# A nanobody against the phosphatase CheC

The starting design is a 122-residue nanobody that sits mainly against helices and neighbouring loops of CheC, a CheY-P phosphatase from Alteromonadales. All structures and binding effects described here are computed, not measured.

Target sequence, possibly a single domain: MNMPLSEEQRDGLQELMNISMGQAANSLARLIETKISLSIPEITSVSPNQLNEICNTAHVYRTRQSFLGEIKGEVINLLSPQGLQEIAELMDYDSPLDDSDLNEVLLDLSNILAGACLNGFSSQLELKTSLTMPTIYKHQLSDDIAEWKTTLVMKIAFIIESIAFDSRVIICLDEKSIKTVIQKLNAMLGIED

Starting nanobody: QVQLQESGGGSVQAGGSLKLSCAASGRPISRLHIGWFRQAPGQDREFVATIAFADNTYYADSVKGRFTISRDNAKNTGYLQMNSLKPEDTAVYYCAARKGGITWTVSKIDYWGQGTQVTVSS

This is the structural model for those sequences.
Amino acid sequence: MNMPLSEEQRDGLQELMNISMGQAANSLARLIETKISLSIPEITSVSPNQLNEICNTAHVYRTRQSFLGEIKGEVINLLSPQGLQEIAELMDYDSPLDDSDLNEVLLDLSNILAGACLNGFSSQLELKTSLTMPTIYKHQLSDDIAEWKTTLVMKIAFIIESIAFDSRVIICLDEKSIKTVIQKLNAMLGIED
Amino acid sequence: QVQLQESGGGSVQAGGSLKLSCAASGRPISRLHIGWFRQAPGQDREFVATIAFADNTYYADSVKGRFTISRDNAKNTGYLQMNSLKPEDTAVYYCAARKGGITWTVSKIDYWGQGTQVTVSS
């Protein structure tokens, strides 16, 4: 059985995501001194199969970071190979990138985006979280999470059109954390039930 | 060239607190990953904490909950607040910085400070 959000809850959560992702975009834009565009946040409930498809998107680099605390989950970042060399140069990496530097760029970008997004989101809900170090995965995630049924997924894209780069940040909450977020959101919005 | 100068070390009894500072010059601290390593006598340097871009912080398991890393971009200075100090925290503490990248091993560090002694007596 899925746990759908009401339209009011979804709209409220989308607004929190807009604010948090805007803050994340600004943090990166100041670092690389380049304009960054955001997609409209997408908030969906997904099955394990749907989550697996998202996390194993082809033709991108992939990172994951776990977060723990008052809410728990994963942050997945899907980074285009296009434009990555240009971003690395803007971040003061030597050119051309060797494989070791490529991995460091991917981890650095993922940490900036995931950290700012999660911290912004969590602080607005007055929730404490801690984020682990990002890791790169090249294979399908081995998290065959057979026991859990539903994950709330919050997706947003960070786009630098001038170099055809994009990065998609995907915040995945476990079921207990979904309930915690909904409770905090309802309190903020004055929604009862 | 980036230079890092530590301060705030000293002697304290177990349970006490110290705050270390790392003044950076040559590059804005907002464009550095700042962190701390420590080295006890006869031991290798070990990672303590780092503050990355966007102020994400990471800690060694041995110091989580007791140490807090921070920075002040206006003063171009990083800080390590050390609470509930234990004798095993006795070491020379080194400020370290990377221009980019979040892997914190000794071989990956771009800039090192000279170190400041912290001594925790039982």

Numbering runs sequentially along each chain rather than by an antibody scheme. CDR1 reaches the target's Leu31, Asp92 and Asp108, CDR2 lies against target Asn111 and Ile112, and CDR3 gathers around target Glu104. Each candidate carries a swap in the current lead, initially the starting design.

## The CDR2 and CDR3 flanks

For Tyr58→Asn, predicted binding moves downward. The tyrosine hydrogen-bonds to target Asn111 and packs against it, Thr132 and Met133, whereas the shorter asparagine only grazes Met133. Binder Asn56 also loses part of its hold on Asn111. The ring probably supplies reach and surface that a small amide cannot.

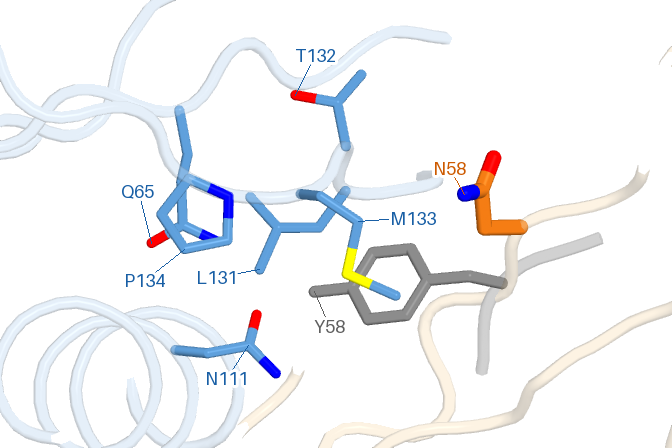
Tyr58→Asn near target Asn111, Thr132 and Met133, with the old side chain gray, the new one orange and target residues blue. In every panel, a dashed line is a polar contact in that particular model; the text counts only contacts that most of the models share.

Introduced into the current lead, Lys108→Ser produces no net change in predicted binding. The lysine's hydrogen bond to target Ser100 disappears and serine finds no lasting partner, while binder Arg27, Arg31 and Phe53 add contacts around target Leu90 to Asp92. The bond seems dispensable or readily offset, and the lead keeps lysine.

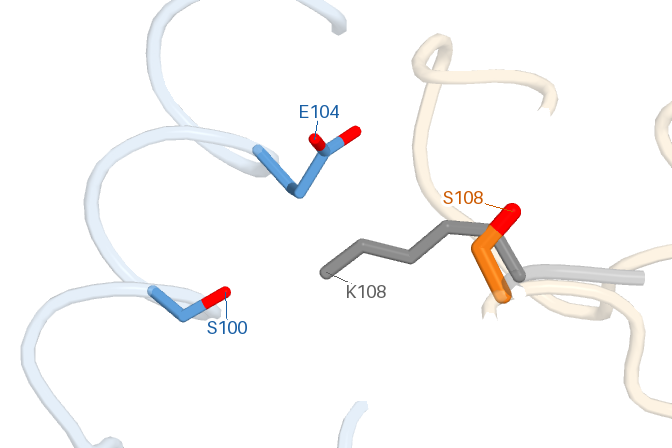
Lys108→Ser beside target Ser100 and Glu104.

## CDR2 against the helical face

The computed call for Ala54→Asn is a large loss. Alanine rests its methyl group on target Ile112, whereas the asparagine candidate cannot be placed reliably on the target. A polar amide may suit this hydrophobic spot poorly, though there are no dependable contacts to confirm it.

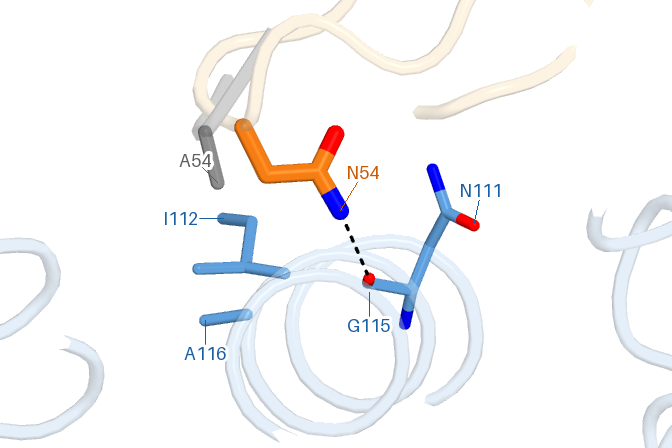
Ala54→Asn near target Asn111, Ile112, Gly115 and Ala116.

With Ala54→Tyr, binding is expected to decrease. Tyrosine keeps the packing on target Ile112, extends it to Ser27 and Ala116, and makes a backbone hydrogen bond to Asn119. These added contacts do not explain the loss. Size alone cannot either, since the smaller asparagine fares worse. Alanine stays.

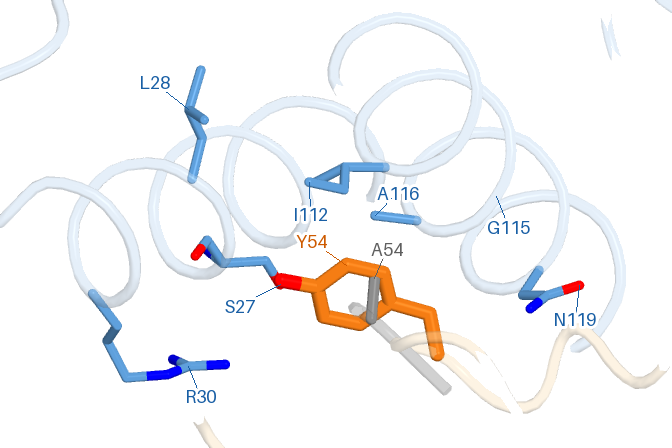
Ala54→Tyr among target Ser27, Ile112, Ala116 and Asn119.

## CDR3 and the acidic patch

Gly101→Asn sends predicted binding sharply downward. The glycine's backbone hydrogen-bonds to target Tyr93 and Asp108, and with asparagine no trustworthy bound arrangement emerges. Having no side chain, glycine can approach closely and adopt backbone angles that other residues resist, and either property may matter here.

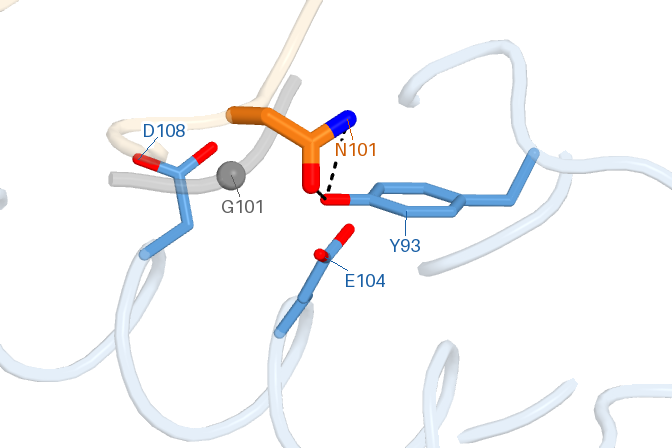
Gly101→Asn near target Tyr93, Glu104 and Asp108.

Placed in the current lead, Gly101→Glu produces a large modelled loss. Again the complex is too uncertain to show what becomes of the glycine's hydrogen bonds. Beyond its bulk, glutamate would bring negative charge toward target Glu104 and Asp108, although neutral asparagine shows that charge is not needed for such a loss.

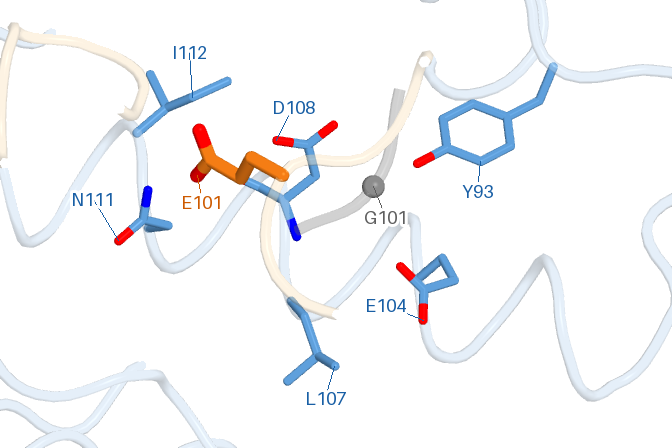
Gly101→Glu laid onto the earlier design's pose, near target Tyr93, Glu104 and Asp108.

The prediction for Ile102→Val is no change. Isoleucine packs on target Leu107, Asn111, Met133 and Pro134, with its backbone bonded to Glu104. Valine, one carbon smaller, keeps that bond and Leu107, and touches Asp108 in place of the others. Binder Asn56 also loosens on target Asn111, without evident cost. Isoleucine is retained.

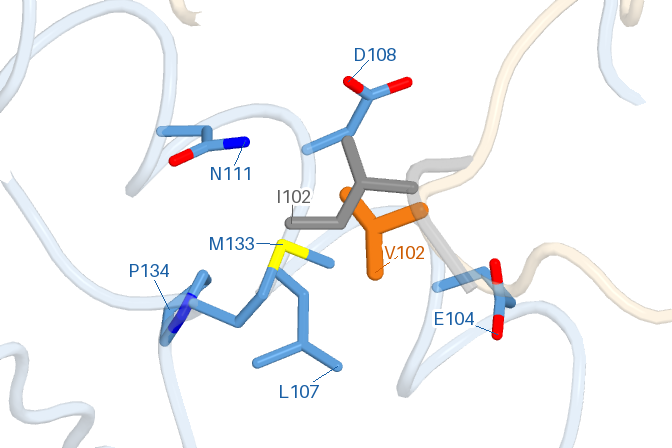
Ile102→Val among target Glu104, Leu107, Asp108 and Met133.

Once Thr103→Lys is made, binding is expected to fall below the current lead's. Threonine hydrogen-bonds to target Glu104 through both backbone and side chain, while lysine holds no stable contact, and binder Ile102 loses its own bond to Glu104. Binder Lys108 gains a salt bridge to that glutamate, apparently too little to replace the hydrogen bonds.

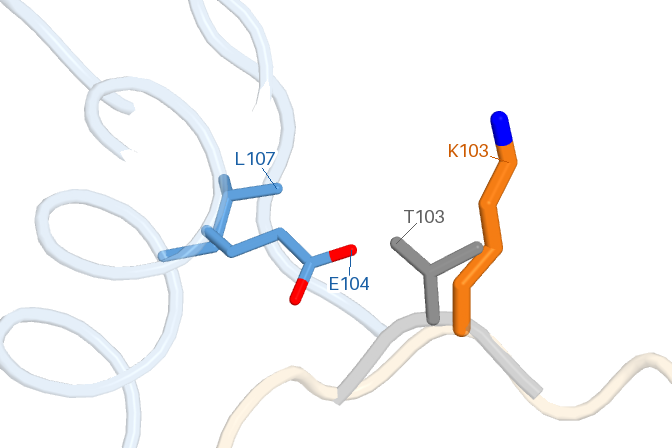
Thr103→Lys beside target Glu104 and Leu107.

For Ile102→Pro, predicted binding holds level. Proline has no backbone NH to donate, and the hydrogen bond to target Glu104 gives way to packing on Glu104, Leu107 and Asp108. Binder Asn56 loosens as it does with valine. A compact hydrophobic residue against target Leu107 seems sufficient, and the lead is unchanged.

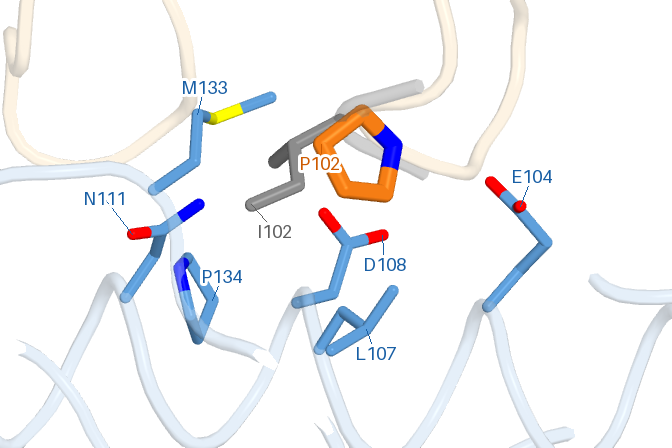
Ile102→Pro among target Glu104, Leu107 and Asp108.

Introducing Gly101→His produces a steep loss in computed binding. No credible placement remains to compare with the glycine's bonds to target Tyr93 and Asp108. An amide, an acid and an aromatic ring all fare alike, which suggests that this position has little tolerance for a side chain.

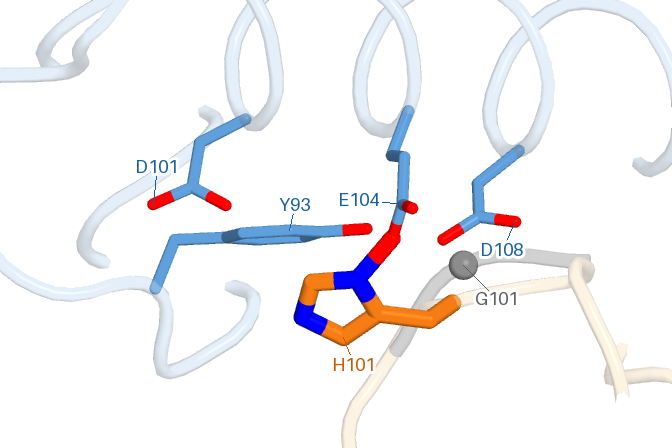
Gly101→His near target Tyr93, Glu104 and Asp108.

## CDR1 and the target's carboxylates

The modelled call for Arg31→Lys is no change. Arginine forms a salt bridge with target Asp92 and a hydrogen bond to the backbone of target Leu31. Lysine exchanges both for a salt bridge with target Glu33. With an acid on offer in either direction, either cation appears to serve, and arginine stays.

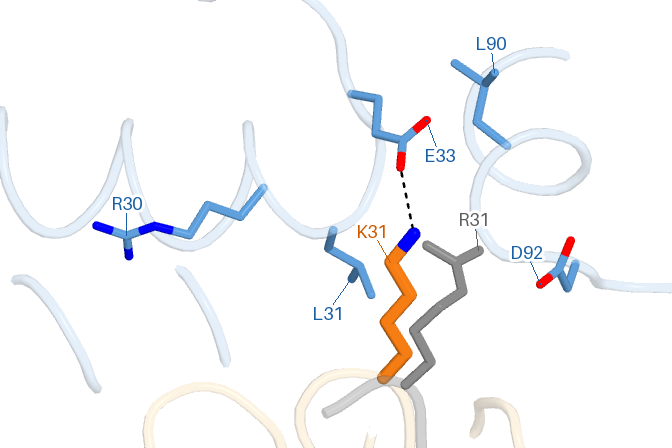
Arg31→Lys near target Leu31, Glu33 and Asp92.

With His33→Tyr, binding is expected to drop far below the current lead's. Histidine hydrogen-bonds to target Asp108, but the tyrosine candidate has no dependable position on the target. Its longer ring may be hard to accommodate so close to the aspartate.

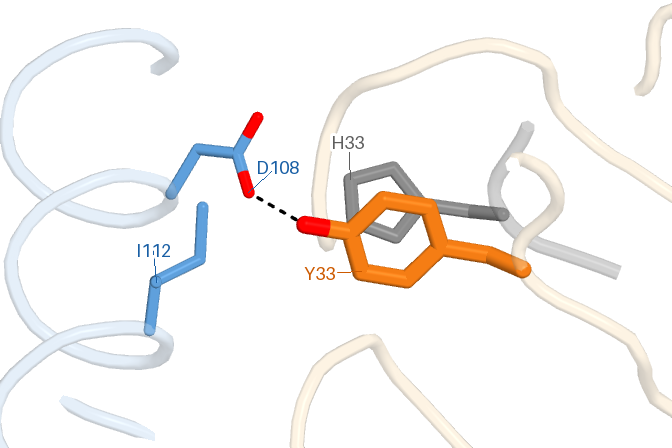
His33→Tyr beside target Asp108 and Ile112.

## Around target Glu104 and Asn111

Thr103→Arg leaves predicted binding about where it was. The threonine's hydrogen bonds give way to a salt bridge with target Glu104 and packing on Glu104 and Leu107. Unlike lysine, arginine stays engaged with the glutamate, which suggests that the engagement matters more than positive charge as such. Threonine remains in the lead.

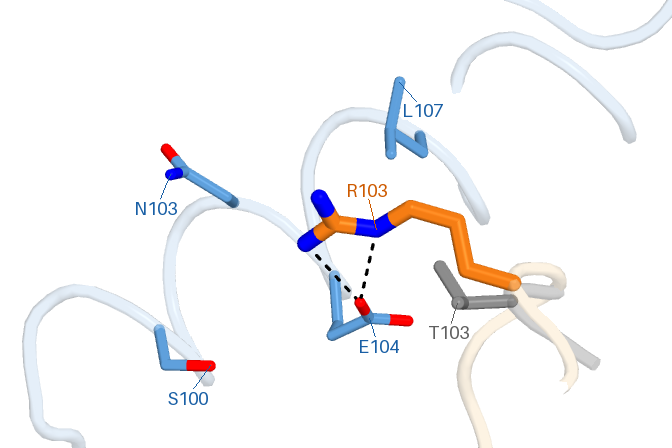
Thr103→Arg near target Glu104 and Leu107.

Introduced into the current lead, Ala52→Leu produces a predicted gain. Alanine scarcely reaches target Asn111, whereas leucine extends to pack on Met133, and binder Ile102 gives up its packing on Asn111. The larger hydrophobic side chain plausibly fills space that alanine leaves open. This candidate becomes the current lead.

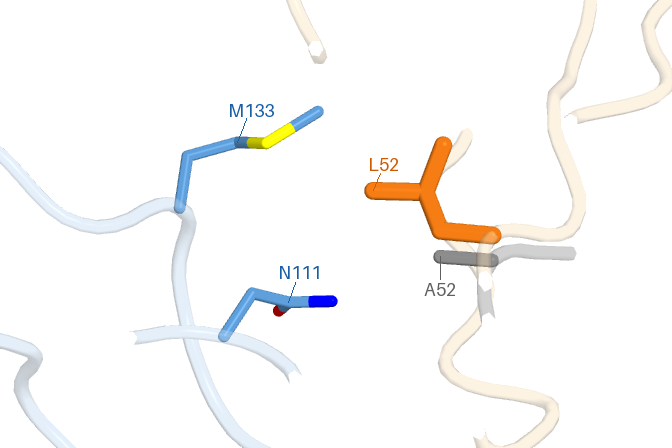
Ala52→Leu near target Asn111 and Met133.

The computed call for Arg98→Tyr, made with Leu52 in place, is a loss. Arginine forms a salt bridge with target Glu104, and neutral tyrosine makes no persistent contact. Binder Ile102 regains its packing on target Asn111, but this seemingly cannot make up for the missing charge pair. Arginine is kept.

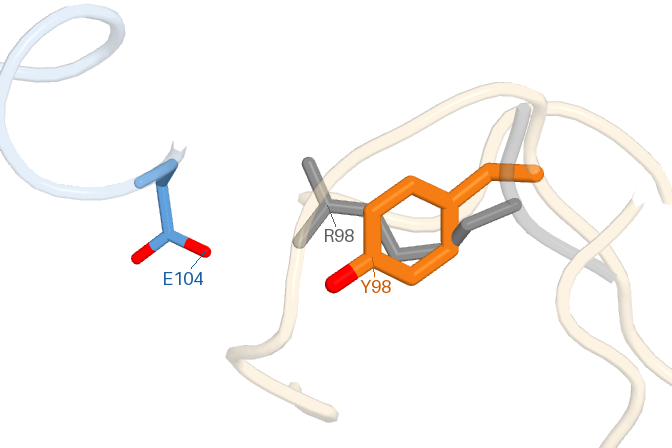
Arg98→Tyr beside target Glu104.

## The surroundings of target Asp108

When His33→Tyr is made in the Leu52 lead, binding is expected to decrease greatly. Here tyrosine keeps the hydrogen bond to target Asp108 and adds packing against it. However, binder Arg31 loses its bond to the target's Leu31 backbone, and binder Asn56 its packing on target Asn111. The ring may be accommodated at its neighbours' expense.

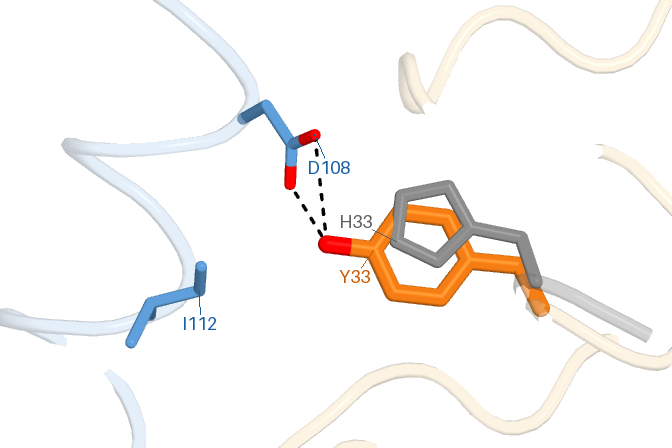
His33→Tyr in the Leu52 lead, beside target Asp108 and Ile112.

For His33→Asn, predicted binding moves upward. Asparagine preserves the histidine's hydrogen bond to target Asp108 with less bulk, while binder Leu52 gains packing on target Asn111 and binder Phe53 a backbone hydrogen bond to it. Taken with tyrosine, this suggests that a smaller donor lets CDR2 settle closer. The current lead now carries Leu52 and Asn33.

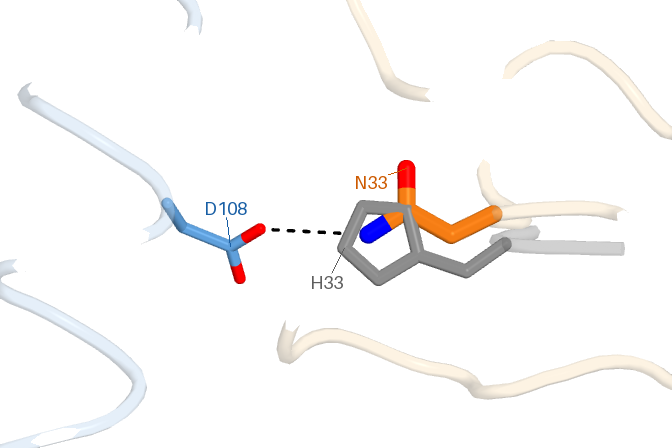
His33→Asn beside target Asp108.

Added to this lead, Ile102→Trp produces a large loss in modelled binding. Isoleucine here packs on target Leu107, Asp108 and Pro134 and bonds to Glu104 through its backbone, while the tryptophan complex is too uncertain to interpret. Since valine and proline are tolerated in the starting design, the indole is probably too large. Isoleucine stays.

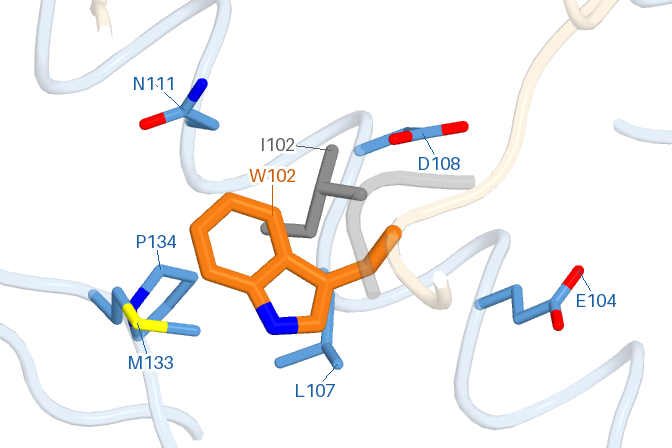
Ile102→Trp among target Glu104, Leu107, Asp108 and Pro134.

## What the CheC surface asks of a binder

The best design overall carries His33→Asn + Ala52→Leu. It is predicted to bind far better than the starting design, with a confidently modelled interface.

Final nanobody: QVQLQESGGGSVQAGGSLKLSCAASGRPISRLNIGWFRQAPGQDREFVATILFADNTYYADSVKGRFTISRDNAKNTGYLQMNSLKPEDTAVYYCAARKGGITWTVSKIDYWGQGTQVTVSS

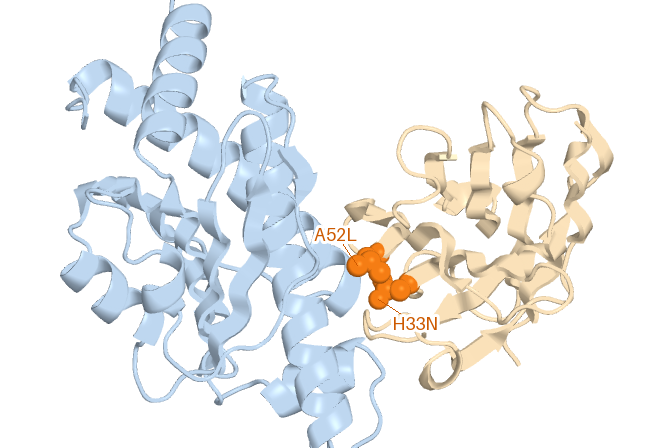
The final complex, with the target pale blue, the binder pale orange and the side chains that differ from the start as orange spheres.

The predictions favor a binder that meets the target's acids with donors and cations of suitable size. Target Asp108 is best served by a small donor, Asn33, and the backbone of Gly101. Target Glu104 pairs with Arg98 and with threonine or arginine at binder position 103. Binder Arg27 and Arg31 engage target Asp92, though lysine also serves at position 31, and binder Lys108 appears optional.

Around target Asn111, Ile112 and Met133, the predictions favor leucine at binder position 52, alanine at 54 and tyrosine at 58. Binder Phe53 and Asn56 also contact this region, although neither is varied. Position 102 suits a modest hydrophobic side chain against target Leu107.

The predictions argue against giving Gly101 a side chain, placing large rings at binder positions 33 or 102, replacing Ala54 with asparagine or tyrosine, shortening Tyr58 to asparagine, and leaving positions 98 or 103 without a hold on target Glu104.